# An antibody Fv against an Oscillospiraceae thioredoxin-like fold protein

The target is a thioredoxin-like fold domain-containing protein from an Oscillospiraceae bacterium, possibly a single domain of it. Its site is formed by an aromatic loop, with neighbouring loops, helices and a strand around it.

Target sequence: MKKLKVFILKNCPYCIRAIAYINELVKENSAYADIEVEYIDERKDSAIADKYDYFYVPSFYIEEKKVFEGAIDKDGVRKILDKFI

Starting Fv: VH: EVQLVESGGGLVQPGGSLRLSCAASGFTSTRYLMHWVRQAPGKGLEWVASITSSGDFTYYADSVKGRFTISADTSKNTAYLQMNSLRAEDTAVYYCARTESTKPRSSDLYFEYWGQGTLVTVSS VL: DIQMTQSPSSLSASVGDRVTITCRASQDIDDSLAWYQQKPGKAPKLLIYSADTLQSGVPSRFSGSRSGTDFTLTISSLQPEDFATYYCQQYVHYGVRYTFGQGTKVEIK

Co-folded model of the target and the binder:
């Protein structure tokens, strides 16, 4: 089963927005409901985050491959979730 | 000795196109960001675009999105800015800049190295 | 976007003066702030990164400080070569939206 990993910072407004978009899309479309989303805070979980190579948060990974990093809109998040269906 | 050298600036009519180049020399790092920053005559600095050293991820200011394309050719150590649909407000000196980020997940994203700039004039 | 509001827009000072330039971020950027110096016809030069760390080769009369979202560049004793325009820049890795302050021109009195 594929997981979506999202690297974040607690007070990052772009991260907060991305999380909100994920929650909205899962609620709007049951096709996304079984997607397992793992949020990794790069300060709190720094040992995990240090194994990944990214410049910006939020950073999105599927099967250890970065698929997007930086500010993202709702349509961008939808495109990422579509990779699971 | 590290160096960034921009080229490709010139006079172009509105609606025209121009491609800028930024040749990098003396750098040994494989993990970095390249940026374009412009400065209109008598004005401040404006970030335009960035590209990761892999070339896989590109970022644009809203003012240029859809008209400008940043790219890189690592075999030539050169970054490019393709500028289409040019407007008078695009008139500026264009600098390339480089962020050295040799550690994964570094937050040191300041622009450490700058070229001397190339002038783009958009005028009829 | 994170806006950087820089003040003053210009100032006149004499050699030996203490000069202070401020920059306010519209939201929390942690310490991800740089200061650049630009002389006429030249590229910007990095002076300070991480709010208060001097770049190698920058004279010790330059210093940076932070109080919340307010950042300050100080030149303790202005020298003839310091007449230039100074820019702050946020580089916080939230998103990908680098923004500069509008600049502060330091002129000889």
């Amino acid at each position: 089963m594929k997981k979506l990993k999202v690297f974040i910072l607690k007070n990052c407004p772009y991260c907060i927005r991305a999380i909100a978009y994920i929650n909205e899309l899962v609620k709007e479309n049951s096709a996304y409901a079984d997607i397992e989303v793992e949020y990794i805070d790069e300060r709190k979980d720094s040992a995990i985050a240090d194994k990944y190579d990214y410049f910006y948060v939020p950073s999105f990974y599927i099967e250890e491959k970065k698929v997007f990093e930086g500010a993202i809109d709702k349509d961008g998040v939808r495109k990422i979730l579509d990779k699971f269906i | 000795e590290v160096q960034l050298v921009e080229s490709g600036g010139g006079l172009v009519q509105p609606g025209g196109s121009l491609r800028l180049s930024c040749a990098a020399s003396g750098f040994t790092s494989t993990r970095y960001l390249m940026h374009w920053v412009r400065q209109a005559p008598g004005k401040g600095l404006e970030w335009v675009a960035s590209i990761t050293s892999s070339g896989d991820f590109t970022y644009y200011a809203d003012s240029v999105k859809g008209r400008f394309t940043i790219s890189a050719d690592t075999s030539k150590n050169t970054a490019y800015l393709q500028m289409n649909s040019l407007r008078a407000e695009d008139t500026a000196v264009y600098y390339c800049a480089r962020t050295e980020s040799t550690k994964p997940r570094s937050s040191d994203l300041y622009f450490e190295y700058w070229g001397q700039g190339t002038l783009v004039t958009v005028s009829s | 976007d994170i806006q950087m509001t820089q003040s003053p827009s210009s100032l006149s000072a004499s050699v030996g003066d203490r000069v202070t330039i401020t920059c306010r971020a519209s939201q929390d950027i942690d310490d991800s702030l740089a200061w650049y110096q630009q002389k006429p016809g030249k590229a910007p030069k990095l002076l300070i990164y991480s709010a208060d760390t001097l770049q190698s080769g920058v004279p010790s009369r330059f210093s940076g400080s932070r109080s919340g979202t307010d950042f300050t560049l100080t030149i303790s004793s202005l020298q003839p070569e310091d007449f230039a325009t100074y820019y702050c820049q946020q580089y916080v890795h939230y998103g990908v939206r680098y923004t500069f302050g509008q600049g502060t021109k330091v002129e000889i009195k």

All structures and changes in binding here were predicted by a computational model, and none was measured. Numbering runs sequentially along each chain, rather than by an antibody scheme. Binder residues are marked VH or VL, and unmarked residues belong to the target. Each trial was made on, and compared with, the best design so far, called the parent.

At the start, the VH loops lay over Asp53 to Tyr56 and the Lys66 to Glu69 strand. CDR-L3 reached Tyr56, Val57 and the region from Leu9 to Tyr14.

## The charged rim and CDR-H3

Trial 1 made the swap VH Arg105Val, and the model found the design about as likely to bind as the parent. The arginine had formed salt bridges with Glu42 and Asp50, rested on Ala49 and Tyr54, and hydrogen-bonded to Tyr54 backbone to backbone. Valine kept only the packing on Tyr54. Exposed salt bridges compete with water, which may explain why losing them cost so little. The parent was unchanged.

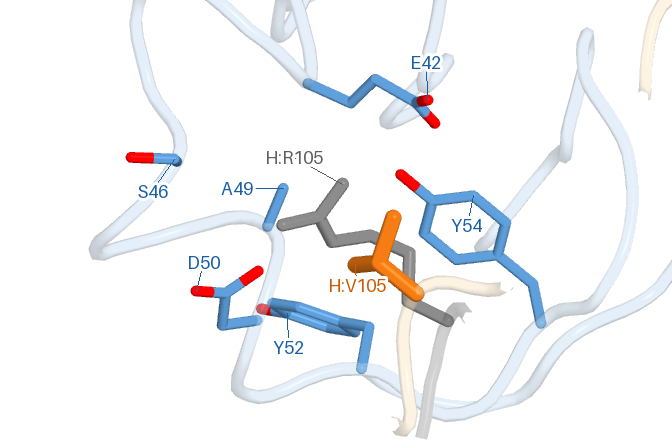
VH Arg105Val near Glu42, Asp50 and Tyr54, with the old side chain in gray, the new one in orange and target residues in blue. These views use one predicted model apiece and draw its polar contacts as dashes; only those that persist from model to model count as bonds in the text.

Trial 2 combined VL Asp30Tyr with VL Arg97Tyr, leaving the predicted chance of binding much the same. At VL 30, a salt bridge with Arg43 gave way to ring packing on that residue. At VL 97, tyrosine lay against Tyr14, where arginine had made no lasting contact. Gains and losses may have cancelled, and neither swap was kept.

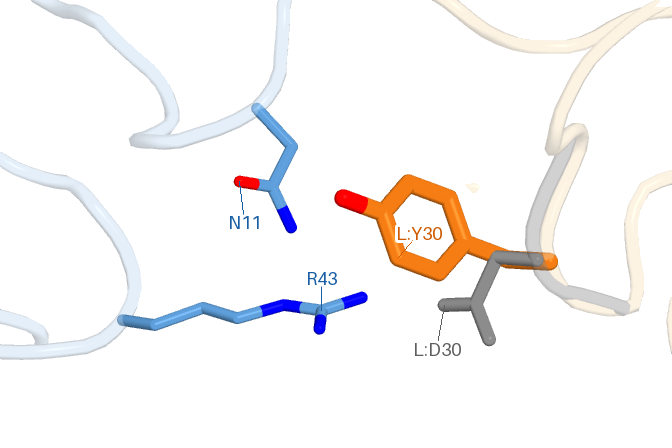
VL Asp30Tyr beside Asn11 and Arg43.

In trial 3, VH Pro104Val made no real difference to how likely the model thought binding was. Proline had rested on Asp53, and valine touched Tyr52 as well. Packing on Glu69 passed from VH Tyr59 to VH Phe57. The proline ring seemed dispensable, but the parent stayed.

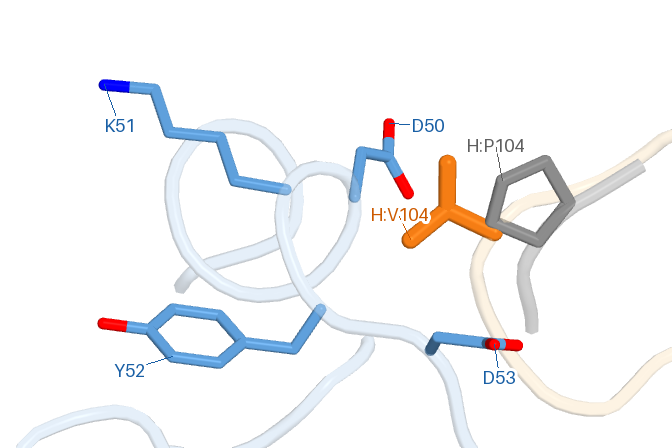
VH Pro104Val next to Tyr52 and Asp53.

Trial 4 introduced VH Ser106Asn, which was more likely to bind, by the model. Serine had only grazed Phe55. Asparagine packed against it and took over from VH Arg105 the backbone hydrogen bond to Tyr54. VH Leu109 also reached Phe55 and VH Phe57 reached Glu69, although VH Arg31 came off Phe55. The larger side chain may have seated CDR-H3 better on the aromatic loop. This design became the parent.

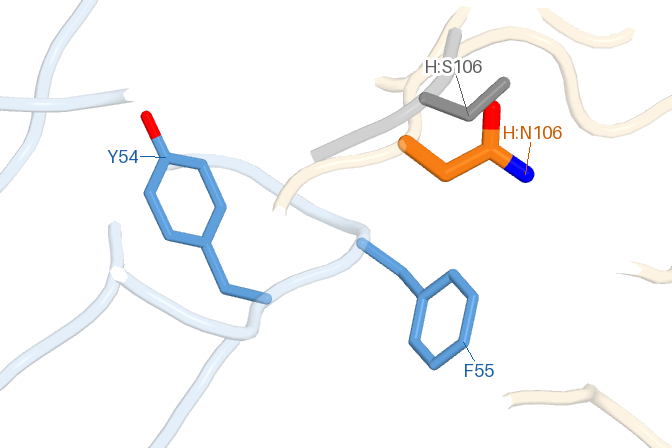
VH Ser106Asn with Tyr54 and Phe55.

## Around the Asp53 to Tyr56 loop

With VH Thr30Asp, in trial 5, the model judged binding less likely. Neither residue held a steady contact with the target, yet VH Phe57 lost Glu69 and VH Asn106 lost Phe55. An added negative charge might be unwelcome near an acidic rim, though no direct contact showed this. The swap was dropped.

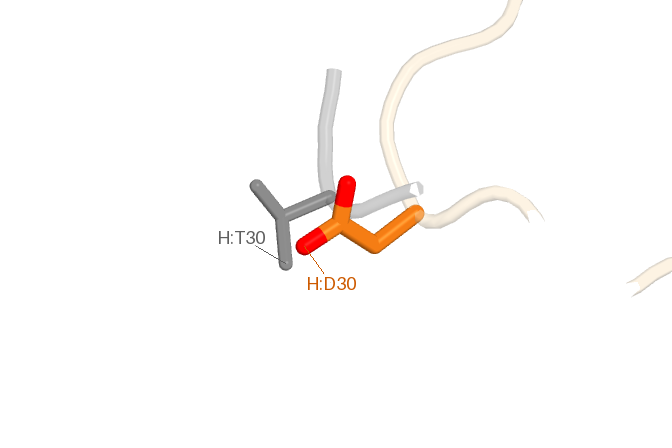
VH Thr30Asp, with no target residue close enough to be drawn.

Trial 6, VH Lys103Arg, lowered the modelled likelihood of binding. The charge was preserved, and neither side chain engaged the target consistently. However, VH Asn106 lost its hold on Tyr54 and Phe55, and VH Leu109 left Phe55. The bulkier guanidinium group may have altered how CDR-H3 sat. Lysine was retained.

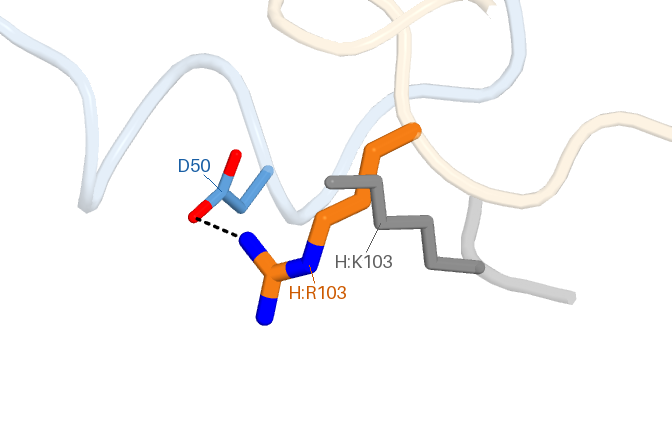
VH Lys103Arg near Asp50, with the old binder laid onto the new pose.

VL Val96Ser followed in trial 7 and was predicted to be neither more nor less likely to bind. Valine had only brushed Tyr56 in this parent, whereas serine packed on it. VH Arg31 picked up the Tyr54 backbone and Phe55 as VH Asn106 released them, and VH Phe57 lost Glu69. Valine's greasy branch apparently offered no net advantage over a small polar group. The parent stood.

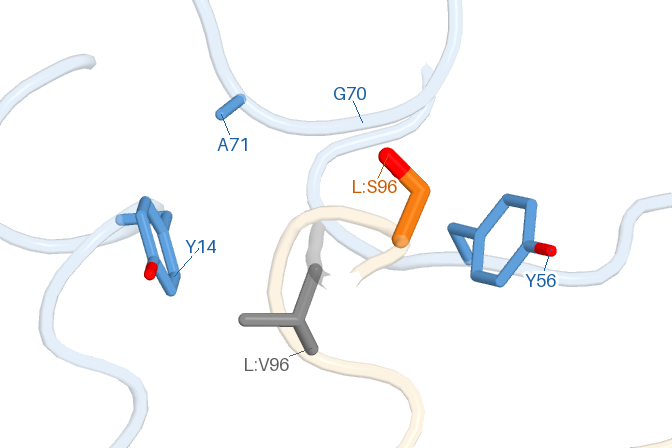
VL Val96Ser among Tyr14, Tyr56, Gly70 and Ala71.

Trial 8 tested VH Arg31Trp, and the design came out less likely to bind in the model. Arginine had both packed on Asp53 and formed a salt bridge with it. Tryptophan kept the packing but could not pair with the charge, which suggested that this carboxylate favored a positive partner. The swap was discarded.

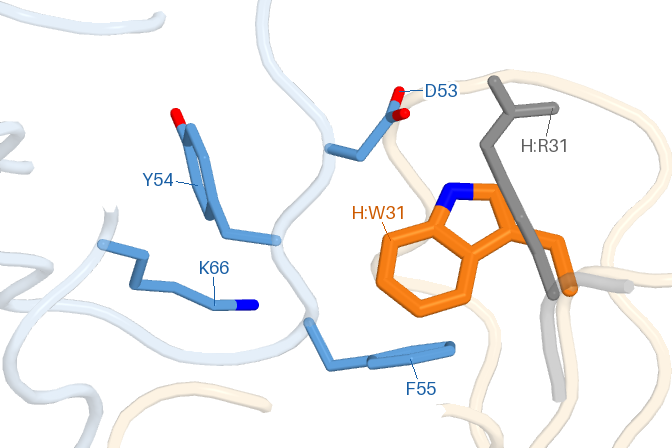
VH Arg31Trp near Asp53, Tyr54 and Phe55.

Trial 9 paired VH Phe57Trp with VH Arg105Phe, and the model rated the pair less likely to bind. Tryptophan kept Lys66 and Glu69 but lost Val67 and Phe68. Phenylalanine at VH 105 found no steady partner, giving up the salt bridges to Glu42 and Asp50. The pose shifted, bringing VH Trp47, VH Ser50 and VH Tyr59 onto Phe55. VH Tyr59 lost its hydrogen bond to the Glu69 backbone, and VH Asn106 its bond to Tyr54. Either ring could have caused the shift, and neither was kept.

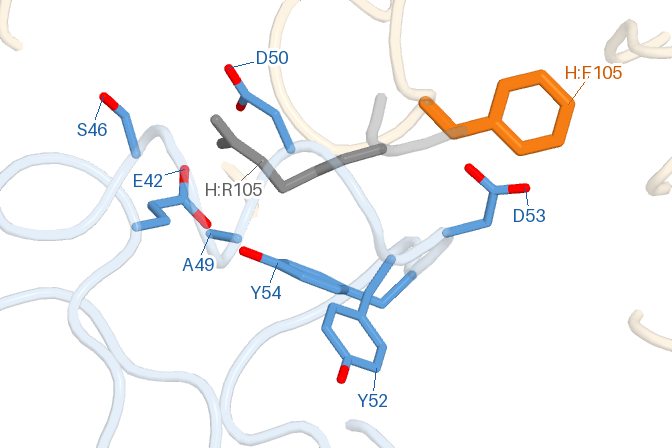
VH Arg105Phe near Glu42, Ala49, Asp50 and Tyr54.

After trial 10's swap, VH Ser101Asn, binding was computed to be less likely. Serine had sat against Phe55, while asparagine made no stable contact. The backbone bond from VH Asn106 to Tyr54 also disappeared, as did VH Phe57's packing on Glu69. The space beside Phe55 may have suited only the smaller residue, so serine remained.

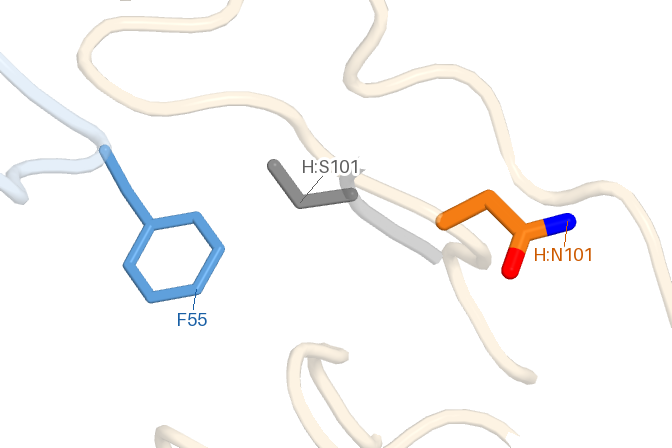
VH Ser101Asn beside Phe55.

## CDR-L3 and the Tyr56 ring

Trial 11 made the swap VL Val96Gly, which the model considered more likely to bind. Like valine, glycine scarcely touched Tyr56. VH Arg31 gained the Tyr54 backbone and Phe55 in place of VH Asn106, and VH Pro104 replaced VH Arg31 in packing on Asp53. Serine had produced a similar exchange without benefit, so these contacts did not explain the gain. Glycine can adopt backbone angles that other residues resist, and may have relaxed CDR-L3. This design was the new parent.

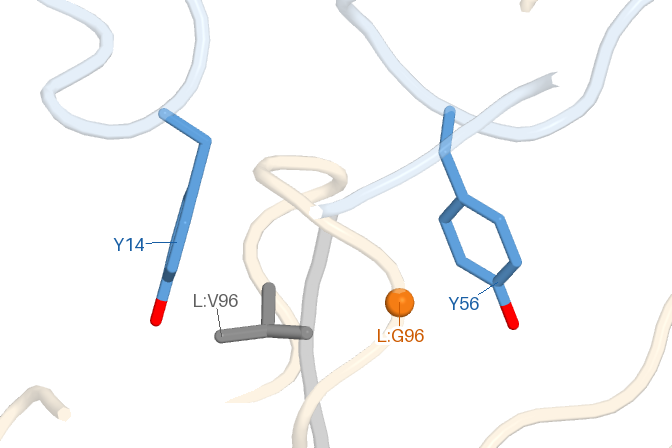
VL Val96Gly near Tyr14 and Tyr56.

VL Tyr98Leu, in trial 12, was far less likely to bind, by the model. Tyrosine had both packed on Tyr56 and hydrogen-bonded to it. Leucine, shorter and without a hydroxyl, hardly reached it. Meanwhile, the backbone bond to Tyr54 moved from VH Arg105 to VH Pro104. Hydrophobicity alone seemed insufficient at VL 98, though the swap could not separate the ring's contribution from the hydroxyl's. Tyrosine stayed.

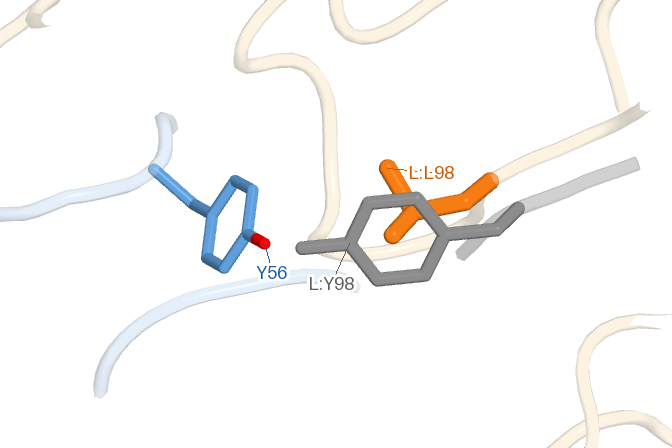
VL Tyr98Leu facing Tyr56.

Trial 13 brought together VH Leu109Arg and VL Arg97Met, and the predicted likelihood of binding fell sharply. Leucine had packed on Tyr56. Arginine did so too, and also lay on Phe55 and hydrogen-bonded to its backbone. Methionine lost the contact with Tyr14 that VL Arg97 made in this parent, while VL His93 gained Leu9. Placing a charge among aromatic rings may have cost more than the new contacts repaid, but the trial did not isolate either swap. The pair was dropped.

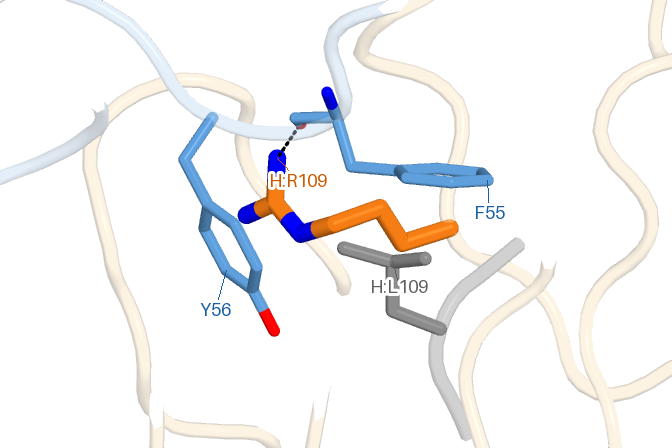
VH Leu109Arg against Phe55 and Tyr56.

In trial 14, VL Gly96Asp left the design much less likely to bind in the model. Aspartate lost even glycine's faint contact with Tyr56. Hydrogen bonds vanished between VL Gly95 and Ala71, VL Asp1 and Tyr14, and VH Arg105 and Tyr54. New packing by VH Arg31 on Asp53 and VH Arg105 on Glu42 did not make up for this. A charged side chain probably disturbed the shape of CDR-L3, and glycine was retained.

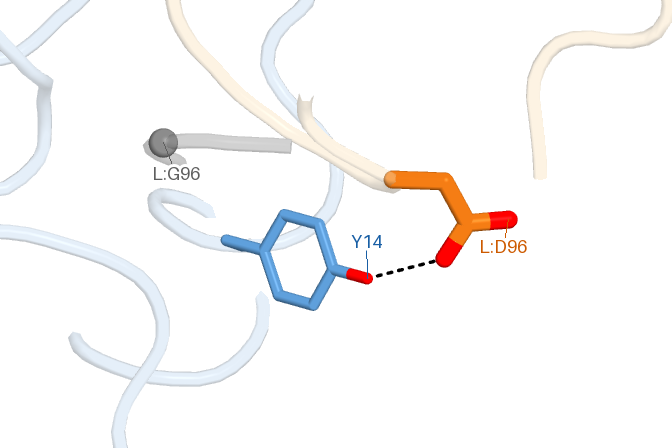
VL Gly96Asp near Tyr14, with the old binder laid onto the new pose.

## From Pro13 across to Asp53

Trial 15 combined VL Gln27Ile with VL Arg97Met, and by the model the result was more likely to bind. Isoleucine packed on Pro13 as glutamine had, and methionine on Tyr14 as arginine had. VH Arg105 added packing on Glu42. Nonpolar side chains plausibly suited these ring surfaces better, though neither swap could be credited alone. Methionine's presence here also made VH Arg109 the likelier cause of the fall in trial 13. Both swaps entered the parent.

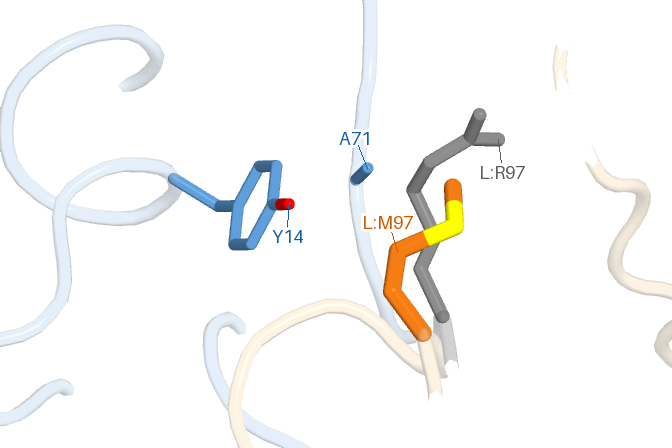
VL Arg97Met beside Tyr14 and Ala71.

Trial 16, VH Pro104Ala, left the modelled odds of binding essentially level. Alanine rested on Asp53 just as proline had, so a methyl group appeared to be enough there. The parent was unchanged.

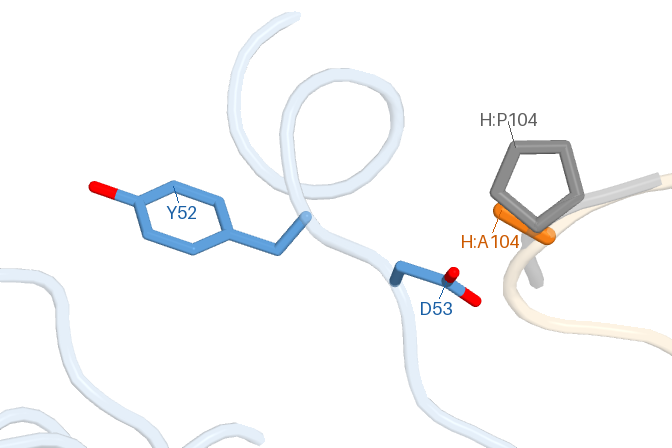
VH Pro104Ala next to Tyr52 and Asp53.

Trial 17 restored valine with VL Gly96Val, and the model found binding far less likely. Valine packed on Tyr56 more closely than glycine, and VH Arg31 gained packing on Asp53. However, VL Gly95 lost its backbone bond to Ala71, VL Tyr94 came off Val57, and VH Phe57 left Glu69. As with aspartate, a side chain here seemed to cost the neighbouring residues their fit. Glycine stayed.

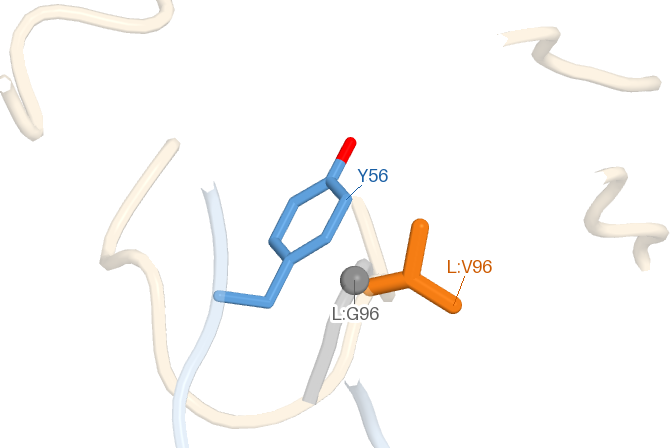
VL Gly96Val beside Tyr56.

Trial 18 revisited VH Pro104Val in the current parent, and the design was predicted to be about equally likely to bind. Valine simply took over proline's packing on Asp53, consistent with a tolerant position at the rim. The swap was not kept.

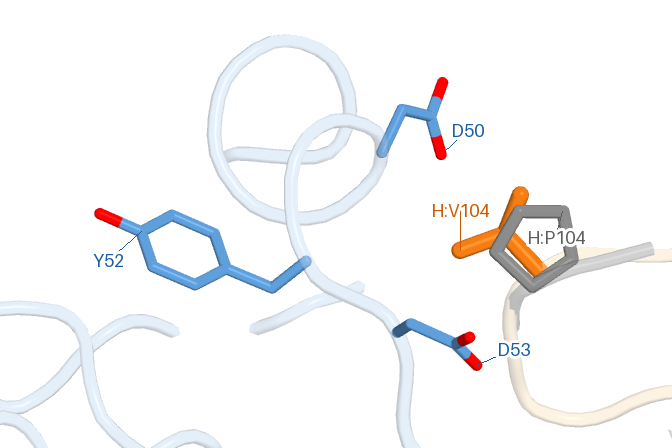
VH Pro104Val near Asp50, Tyr52 and Asp53.

## The whole interface

The best design came from trial 15 and carried VH Ser106Asn, VL Gln27Ile, VL Val96Gly and VL Arg97Met. By the model, it was far more likely to bind than the starting Fv, and its interface was predicted with confidence.

Final Fv: VH: EVQLVESGGGLVQPGGSLRLSCAASGFTSTRYLMHWVRQAPGKGLEWVASITSSGDFTYYADSVKGRFTISADTSKNTAYLQMNSLRAEDTAVYYCARTESTKPRNSDLYFEYWGQGTLVTVSS VL: DIQMTQSPSSLSASVGDRVTITCRASIDIDDSLAWYQQKPGKAPKLLIYSADTLQSGVPSRFSGSRSGTDFTLTISSLQPEDFATYYCQQYVHYGGMYTFGQGTKVEIK

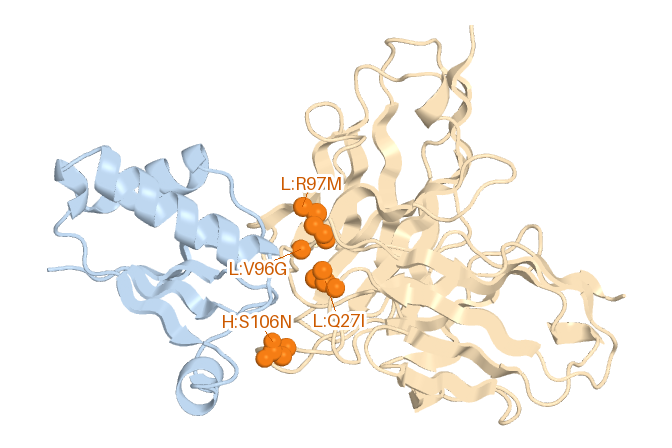
The final complex, with the target in pale blue, the binder in pale orange and side chains that differ from the start as orange spheres.

The predictions favored a binder that enclosed Phe55 and Tyr56 with mostly uncharged side chains. That meant tyrosine at VL 98 for packing and hydrogen bonding, leucine at VH 109 and a small serine at VH 101. Asparagine was preferred to serine at VH 106, although its direct contacts did not persist. VH Phe57 and VH Tyr59 covered the Lys66 to Glu69 strand.

In CDR-L3, the model favored glycine at VL 96, beside the backbone bonds from VL His93 and VL Gly95 to Val57, and from VL Gly95 to Ala71. VL Tyr94 covered the region around Pro13 and Tyr14, where isoleucine at VL 27 and methionine at VL 97 were favored as a pair. On the acidic rim, Asp53 appeared to want arginine at VH 31. VH 104 accepted proline, alanine or valine, and VH 105 tolerated valine.

The predictions argued against replacing VL Tyr98 with leucine, putting valine or aspartate at VL 96 and, less certainly, placing a charge at VH 109 or larger rings at VH 57 and VH 105 together. They also disfavored aspartate at VH 30 and arginine at VH 103, even though neither held a steady contact with the target.